Target, transmembrane protein 229B: MFDQGPLSIWVRFYIYAIHGYFSEVMFTAAWEFVVNQNWKFPGNTSVWSLFIYGGSSLVMEQMYLRLNGKVPLLVRLLMYSMWIYLWEFSTGLLLTQFNACPWDYTPFEWDFLGLITLEYFPFWMLGTLINEKFLMKHTFRLHFVDTPDPAHNIEHASSNGCERKTK

Starting antibody Fv: VH: QVQLVQSGAEVKKPGASVKVSCKASGYDSLYHPIHWVRQAPGQGLEWMGYIYLLIPNPSYHQNFKDRVTMTRDTSISTAYMELSRLRSDDTAVYYCARGLKSGGPPPGDDIWGQGTTVTVSS VL: DIVMSQSPSSLSASVGDRVTITCKSSQSVLYPPYGKNKLAWYQQKPGKSPKLLIYWADTLESGVPDRFSGSGSGTDFTLTISSLQPEDFATYYCQQYLYSPTFGQGTKLEIK

Here is the predicted structure of the unmutated complex.
Amino acid sequence: MFDQGPLSIWVRFYIYAIHGYFSEVMFTAAWEFVVNQNWKFPGNTSVWSLFIYGGSSLVMEQMYLRLNGKVPLLVRLLMYSMWIYLWEFSTGLLLTQFNACPWDYTPFEWDFLGLITLEYFPFWMLGTLINEKFLMKHTFRLHFVDTPDPAHNIEHASSNGCERKTK
Amino acid sequence: QVQLVQSGAEVKKPGASVKVSCKASGYDSLYHPIHWVRQAPGQGLEWMGYIYLLIPNPSYHQNFKDRVTMTRDTSISTAYMELSRLRSDDTAVYYCARGLKSGGPPPGDDIWGQGTTVTVSS
Amino acid sequence: DIVMSQSPSSLSASVGDRVTITCKSSQSVLYPPYGKNKLAWYQQKPGKSPKLLIYWADTLESGVPDRFSGSGSGTDFTLTISSLQPEDFATYYCQQYLYSPTFGQGTKLEIK
């Protein structure tokens, strides 16, 4: 059941998860192109990424609501990026216990236990900027409206037709 | 000073398993992957996989994935590589190595163990 | 895996000679954050563990004589020994470390 007004937490989670998943495909495709000049733009992601991005973005949403207007943009982005590192490390560590972690940063120079890497800091800064200024902004502006029962809509249209004849 | 000290030579029969140990000195060894590399007589170097001492997060090369098991004991800073279902072509010197010029803060030096000769013969 | 191909597989040379060993990767080993190639060269003498000579394709490891040098980019790399010494007779391996490490098949450098 959707209420009139702002989207529910589950719908916001879905929006964030899908866009995070899409962004990972785009990022990995761009990375492949830059490194290997591969014009096929193959992207790569894991089903786990849906839930990881969705959860991360819900927390970031709450950070935004408490920090916007009190803390400058650059500082907010730094805080979001630190949150993303904490979340990525925590979820990566958890998934590793089940031999299910889909990423491995061991090839990177400044990785930590293969679960996070400092080389991704600019990308997290950019990603959180896009998330705050685009994704969250538009998500807060979306809402569902009550749609009348299709049978009711048909009866209502018929009534309007009759009224039009009387005038 | 970081050192990697491996267990001694082993002679095994086909079908058996061998477990090679690699003891690392230095606390910073916990944050760098310990790689396993083997070299058959007269042959080149073949990467087998890695494991971290701090967490049980091994990664295996495809060729060894179903026969190799890498474990660790964090309390004694020791990594283990176990290769099962041994064949005669598994006769090689097995090295543990830190870094292979990848991974870990601060970036670690490239350090190799002395090697462990494993001979598989009937 | 990134396949590393070395050439030649063996090489005979005399003390004082200039020696060049080549290594070709199946795909780029460029590391964009630093703009450097994650390629290393190792020396291995019989019965010994490999010893790192060069990393980032062109940077000498501490304690390595400056007669060793590395060059190249993208997929094509070279190790050069400017004036061969008696202690340089060994097998040389290139290795990429951009992804899971892979080694070239080796180049055996022998005394003529």

The site centres on a target loop that mixes acidic residues (Asp104, Glu109, Asp111) with hydrophobic ones (Phe108, Trp110, Phe112, Leu113), flanked by helices bearing Trp31, Thr96 and Glu119. Binder residues are marked VH or VL, unmarked residues are the target's, and numbering is sequential along each chain. All structures and binding effects here are computed predictions, not laboratory measurements. Each design is made from the best so far, called the parent.

Problem: What do VH Gly104→Gln in CDR-H3 and VL Leu30→Asp in CDR-L1 do?

Solution: They bring a predicted loss, and the parent stays. Originally, the VH Gly104 backbone hydrogen-bonds to Asp111, while VL Leu30 grazes Val35. The new design cannot be placed reliably, so its contacts offer no explanation.

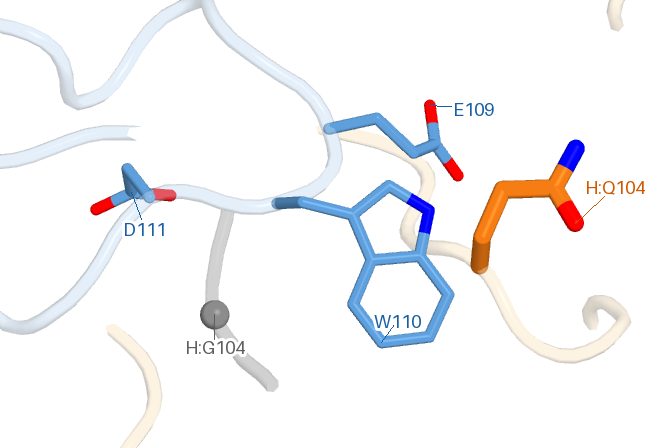
VH Gly104→Gln overlaid on the parent's pose, with the old residue gray, the new orange, and target Glu109, Trp110 and Asp111 blue. Each close-up shows one of several predicted models, with close polar atoms joined by dashes; the discussion ignores those that don't recur across predictions.

Problem: How do VH Tyr31→Arg, VH Pro107→Leu and VL Pro33→Val fare together?

Solution: This design is expected to be a much weaker binder and is dropped. In the parent, VH Tyr31 rests on Phe112, VH Pro107 lies against Glu109 and Trp110, and VL Pro33 brushes Trp31 and Glu119. Losing an aromatic ring and two loop-stiffening prolines may matter, but no dependable pose emerges to confirm it.

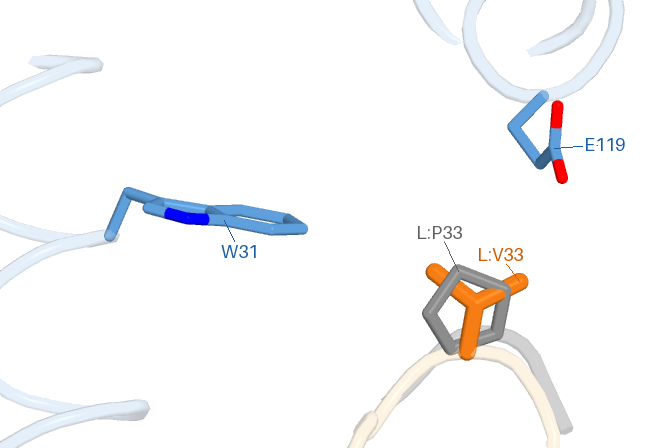
VL Pro33→Val beside Trp31 and Glu119.

Problem: What follows from VH Asn57→Arg alone, in CDR-H2?

Solution: The predicted gain is large, and this becomes the parent. Asparagine merely leans on Thr96. Arginine forms a salt bridge with Asp104, hydrogen-bonds to Thr96 and the backbones of Trp103 and Leu113, and lies against Leu115. Its long reach and positive tip, rich in hydrogen-bond donors, appear well matched to an acid surrounded by backbone carbonyls.

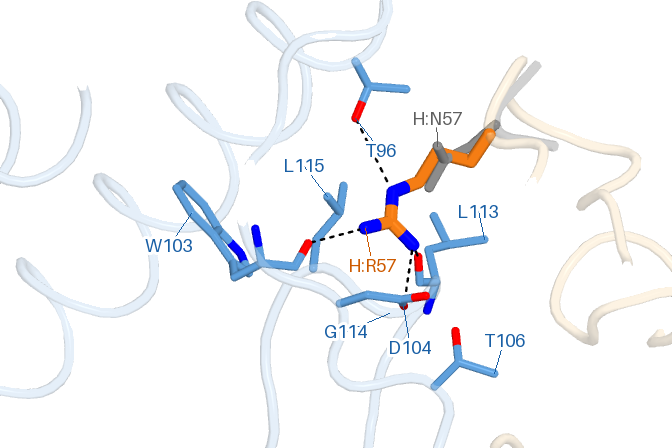
VH Asn57→Arg among Thr96, Trp103, Asp104, Leu113 and Leu115.

Problem: What if VH Tyr50→Asn accompanies VH Arg57→Asn?

Solution: The modelled interface deteriorates sharply, so neither swap is kept. VH Tyr50 hydrogen-bonds to Asp104 and Thr106, whereas the shorter asparagine scarcely reaches Thr106. VH Asn57 retains contact with Thr96 and the Leu113 backbone but has no salt bridge. Both swaps release Asp104, a likely source of the loss.

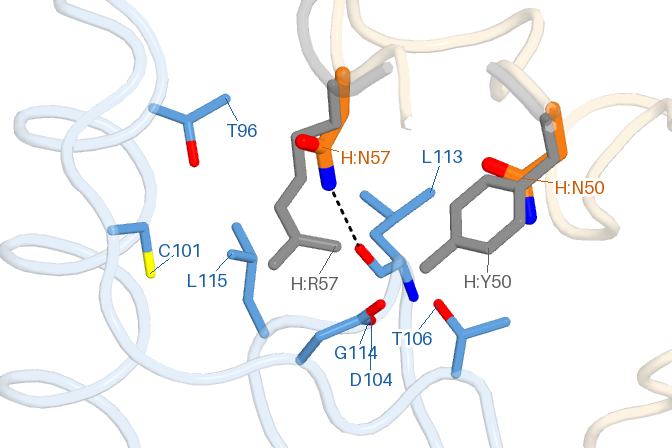
VH Arg57→Asn and VH Tyr50→Asn near Thr96, Asp104, Thr106 and Leu113.

Problem: How does the parent respond to VL Tyr34→Glu in CDR-L1 and VL Tyr99→Arg in CDR-L3?

Solution: A large predicted loss rules the pair out. VL Tyr34 sits against Glu109 and hydrogen-bonds to Trp110 and Glu119. Glutamate keeps the Trp110 bond but puts negative charge beside both acids, probably repelling them. VL position 99 makes only glancing contacts either way.

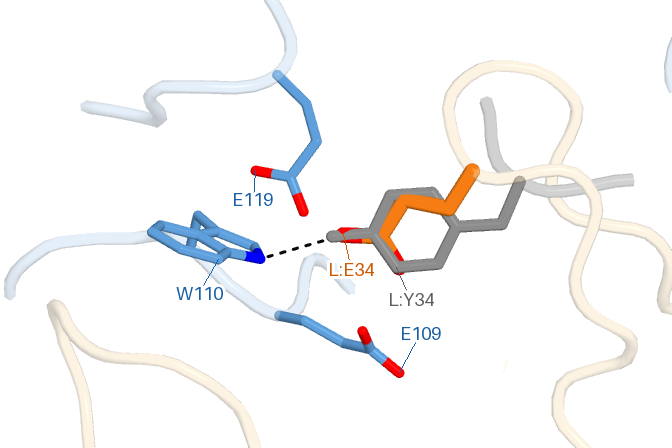
VL Tyr34→Glu with Glu109, Trp110 and Glu119.

Problem: What comes of VH Tyr52→Ile, VH Pro106→Ser and VL Tyr99→Trp?

Solution: Weaker binding is expected, and the parent stands. Isoleucine preserves VH Tyr52's contact with Leu113 but loses its hydrogen bonds to Thr106 and the Gly114 backbone, and VH Arg57 sheds contacts too. These losses seem to outweigh the gains, including VL Trp99's packing against Trp31, Pro107 and Phe108. Neither residue at VH position 106 steadily engages the target.

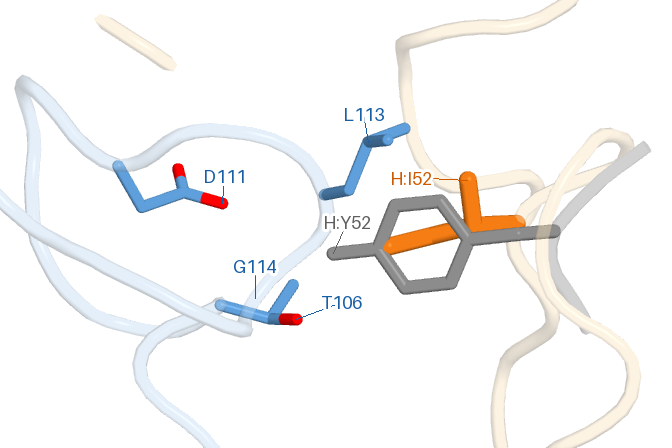
VH Tyr52→Ile near Thr106, Leu113 and Gly114.

Problem: And VH Tyr52→Lys by itself?

Solution: The predicted loss is large, so tyrosine stays. No trustworthy pose results. A flexible, charged chain presumably cannot replace a ring that covers Leu113 while positioning a hydroxyl for Thr106 and Gly114.

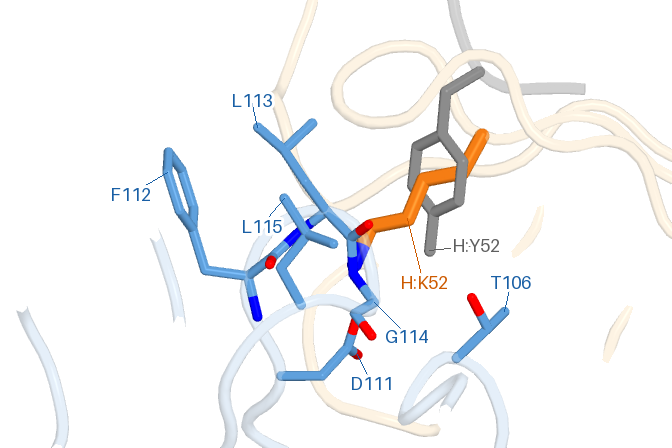
VH Tyr52→Lys overlaid on the parent's pose, by Thr106, Leu113 and Gly114.

Problem: What happens with the neighbouring swaps VH Pro56→Asn and VH Arg57→Asn?

Solution: The modelled interface deteriorates greatly, and both are discarded. Proline's packing against Thr96 and Gln97 dwindles to a light touch, while removing arginine again forfeits the Asp104 salt bridge and the Trp103 backbone bond. The proline's share of the loss cannot be separated out.

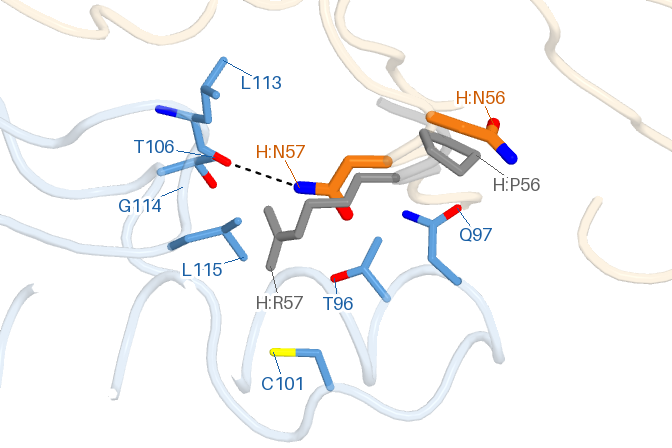
VH Arg57→Asn and VH Pro56→Asn beside Thr96, Gln97 and Leu113.

Problem: How does VH Arg57→Asn fare alongside VH Pro106→Lys?

Solution: A far weaker binder is expected, leaving the parent in place. The asparagine holds only Thr96, and the lysine, like the proline before it, finds no lasting partner. Net charge is preserved, which suggests that where the positive charge sits is what matters.

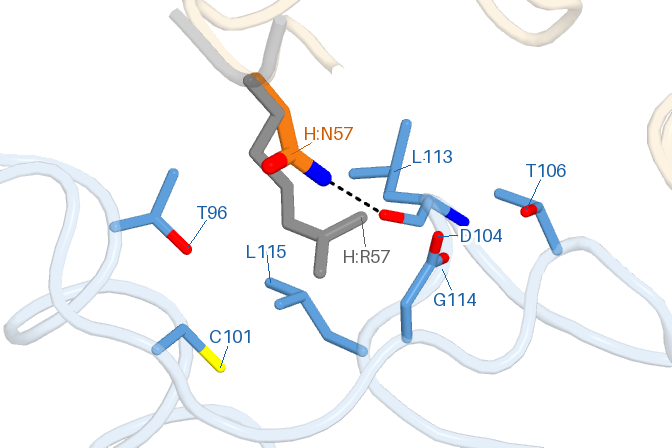
VH Arg57→Asn with Thr96, Asp104, Leu113 and Leu115.

Problem: What is the effect of VH Tyr50→Asp with VL Gln27→Tyr?

Solution: It is a large predicted loss, and neither carries forward. Aspartate gives up tyrosine's bonds to Asp104 and Thr106, and VH Tyr52 also loses its Thr106 bond. VL Tyr27 lacks glutamine's faint contact with Asn36. Like asparagine earlier, aspartate looks too short for VH position 50.

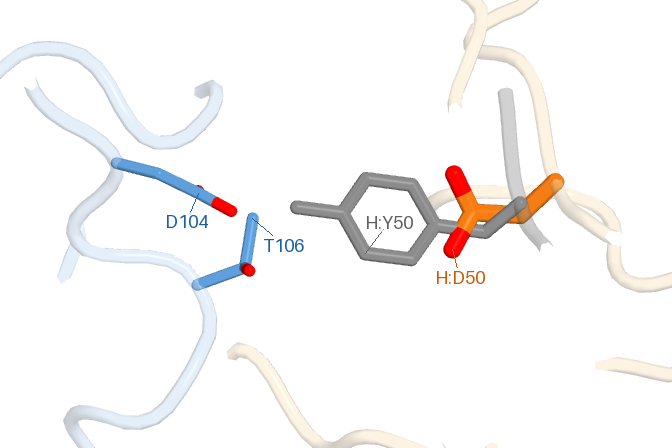
VH Tyr50→Asp with Asp104 and Thr106.

Problem: Where do VH Gly103→Lys, VL Tyr99→Phe and VL Ser100→Pro lead?

Solution: The modelled interface improves, and all three enter the parent. VH Lys103 trades glycine's backbone bond to Thr106 for packing against Trp110. VL Phe99 settles on Pro107, whereas tyrosine only skims Trp31 and Asn36. VL position 100 still has no steady contact. Added nonpolar packing may explain the gain, though no swap is tested alone.

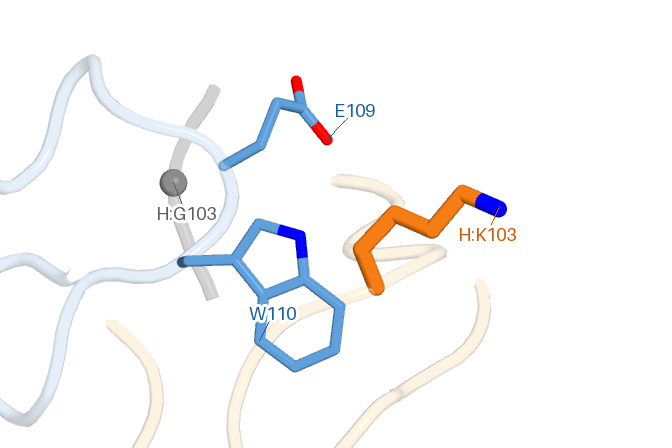
VH Gly103→Lys near Glu109 and Trp110, with the old binder overlaid on the new pose.

Problem: What about VH Gly99→Phe in CDR-H3 with VL Tyr31→Trp in CDR-L1?

Solution: This design is expected to be a stronger binder and takes over as parent. VL Trp31 keeps tyrosine's contact with Phe108 and adds the target's Trp31, surrendering hydrogen bonds to Glu119 and the Glu109 backbone. Meanwhile VL Tyr34 engages Glu119 and VH Lys103 meets Glu109. The broader ring may suit this aromatic patch. VH position 99 has no steady contact before or after, but could contribute indirectly.

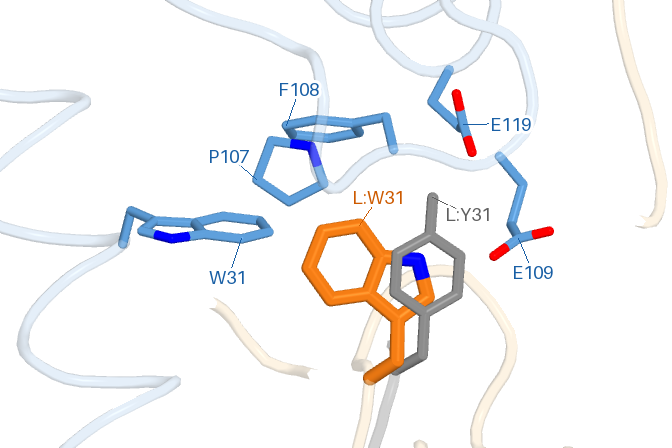
VL Tyr31→Trp among the target's Trp31, Phe108, Glu109 and Glu119.

Problem: What results from VH Leu30→Phe and VL Phe99→Tyr?

Solution: Predicted binding is essentially unchanged, so the parent is retained. Both residues at VH position 30 just brush Leu113, and both rings at VL position 99 rest on Pro107. The extra hydroxyl appears to matter little here.

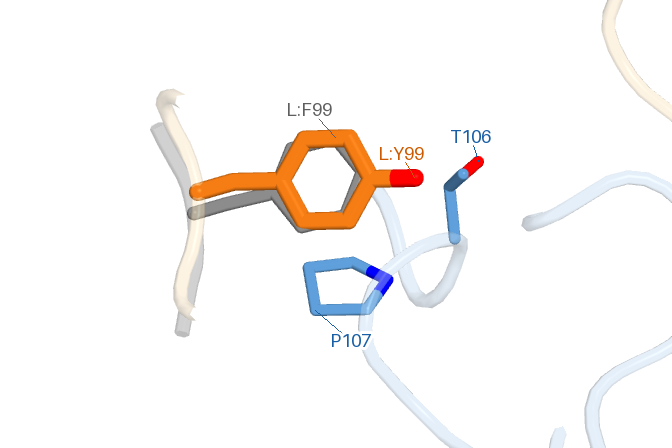
VL Phe99→Tyr beside Thr106 and Pro107.

Problem: How does VH Ile55→Tyr, in CDR-H2, turn out?

Solution: It gives a predicted loss, and isoleucine remains. Tyrosine keeps the contacts with Thr96 and Leu115 and adds packing and a backbone hydrogen bond at Leu113, but VH Pro56 comes away from Thr96. The contacts do not clearly explain the result; the bulkier ring may displace its neighbour.

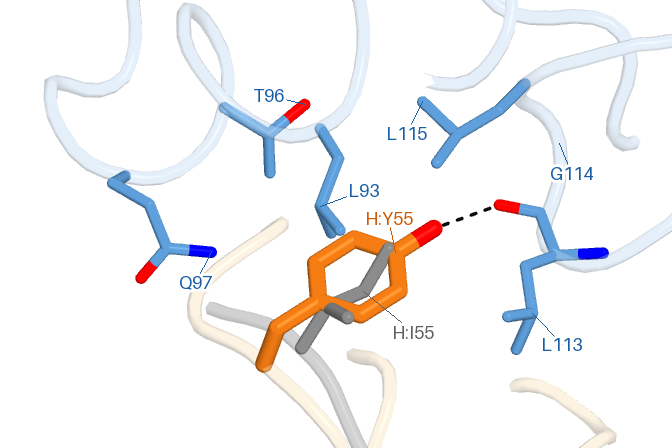
VH Ile55→Tyr near Thr96, Leu113 and Leu115.

The best design, a large predicted gain over the start with a confidently modelled interface, carries VH Asn57→Arg, VH Gly99→Phe, VH Gly103→Lys, VL Tyr31→Trp, VL Tyr99→Phe and VL Ser100→Pro.

Its sequence: VH: QVQLVQSGAEVKKPGASVKVSCKASGYDSLYHPIHWVRQAPGQGLEWMGYIYLLIPRPSYHQNFKDRVTMTRDTSISTAYMELSRLRSDDTAVYYCARFLKSKGPPPGDDIWGQGTTVTVSS VL: DIVMSQSPSSLSASVGDRVTITCKSSQSVLWPPYGKNKLAWYQQKPGKSPKLLIYWADTLESGVPDRFSGSGSGTDFTLTISSLQPEDFATYYCQQYLFPPTFGQGTKLEIK

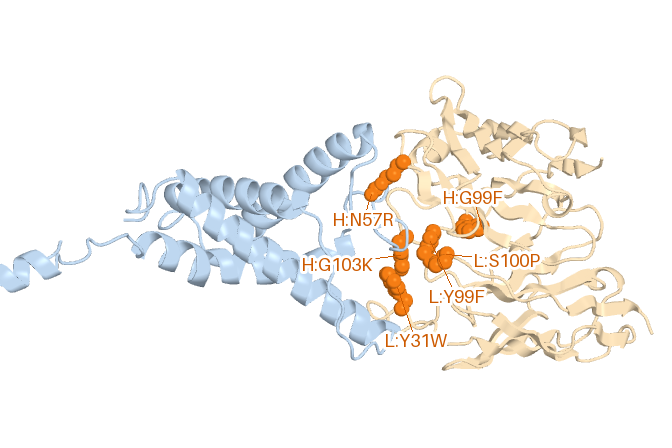
The whole final complex, target pale blue and binder pale orange, with side chains changed from the start as orange spheres.

What does this target want from a binder? The predictions most clearly favor arginine at VH position 57, pairing with Asp104 and bonding to the surrounding backbone. Tyrosines at VH positions 50 and 52 supply hydrogen bonds around Thr106, while compact, nonpolar VH Ile55 and VH Pro56 cover Thr96.

On the evidence of combined swaps, they also favor tryptophan at VL position 31 against the target's Trp31 and Phe108, phenylalanine or tyrosine at VL position 99 on Pro107, a long side chain such as VH Lys103 along Trp110, and uncharged VL Tyr34 by Glu109 and Glu119. They disfavor placing an acid beside those glutamates, shortening VH positions 50 or 57, removing the ring at VH position 52, or putting bulky tyrosine at VH position 55.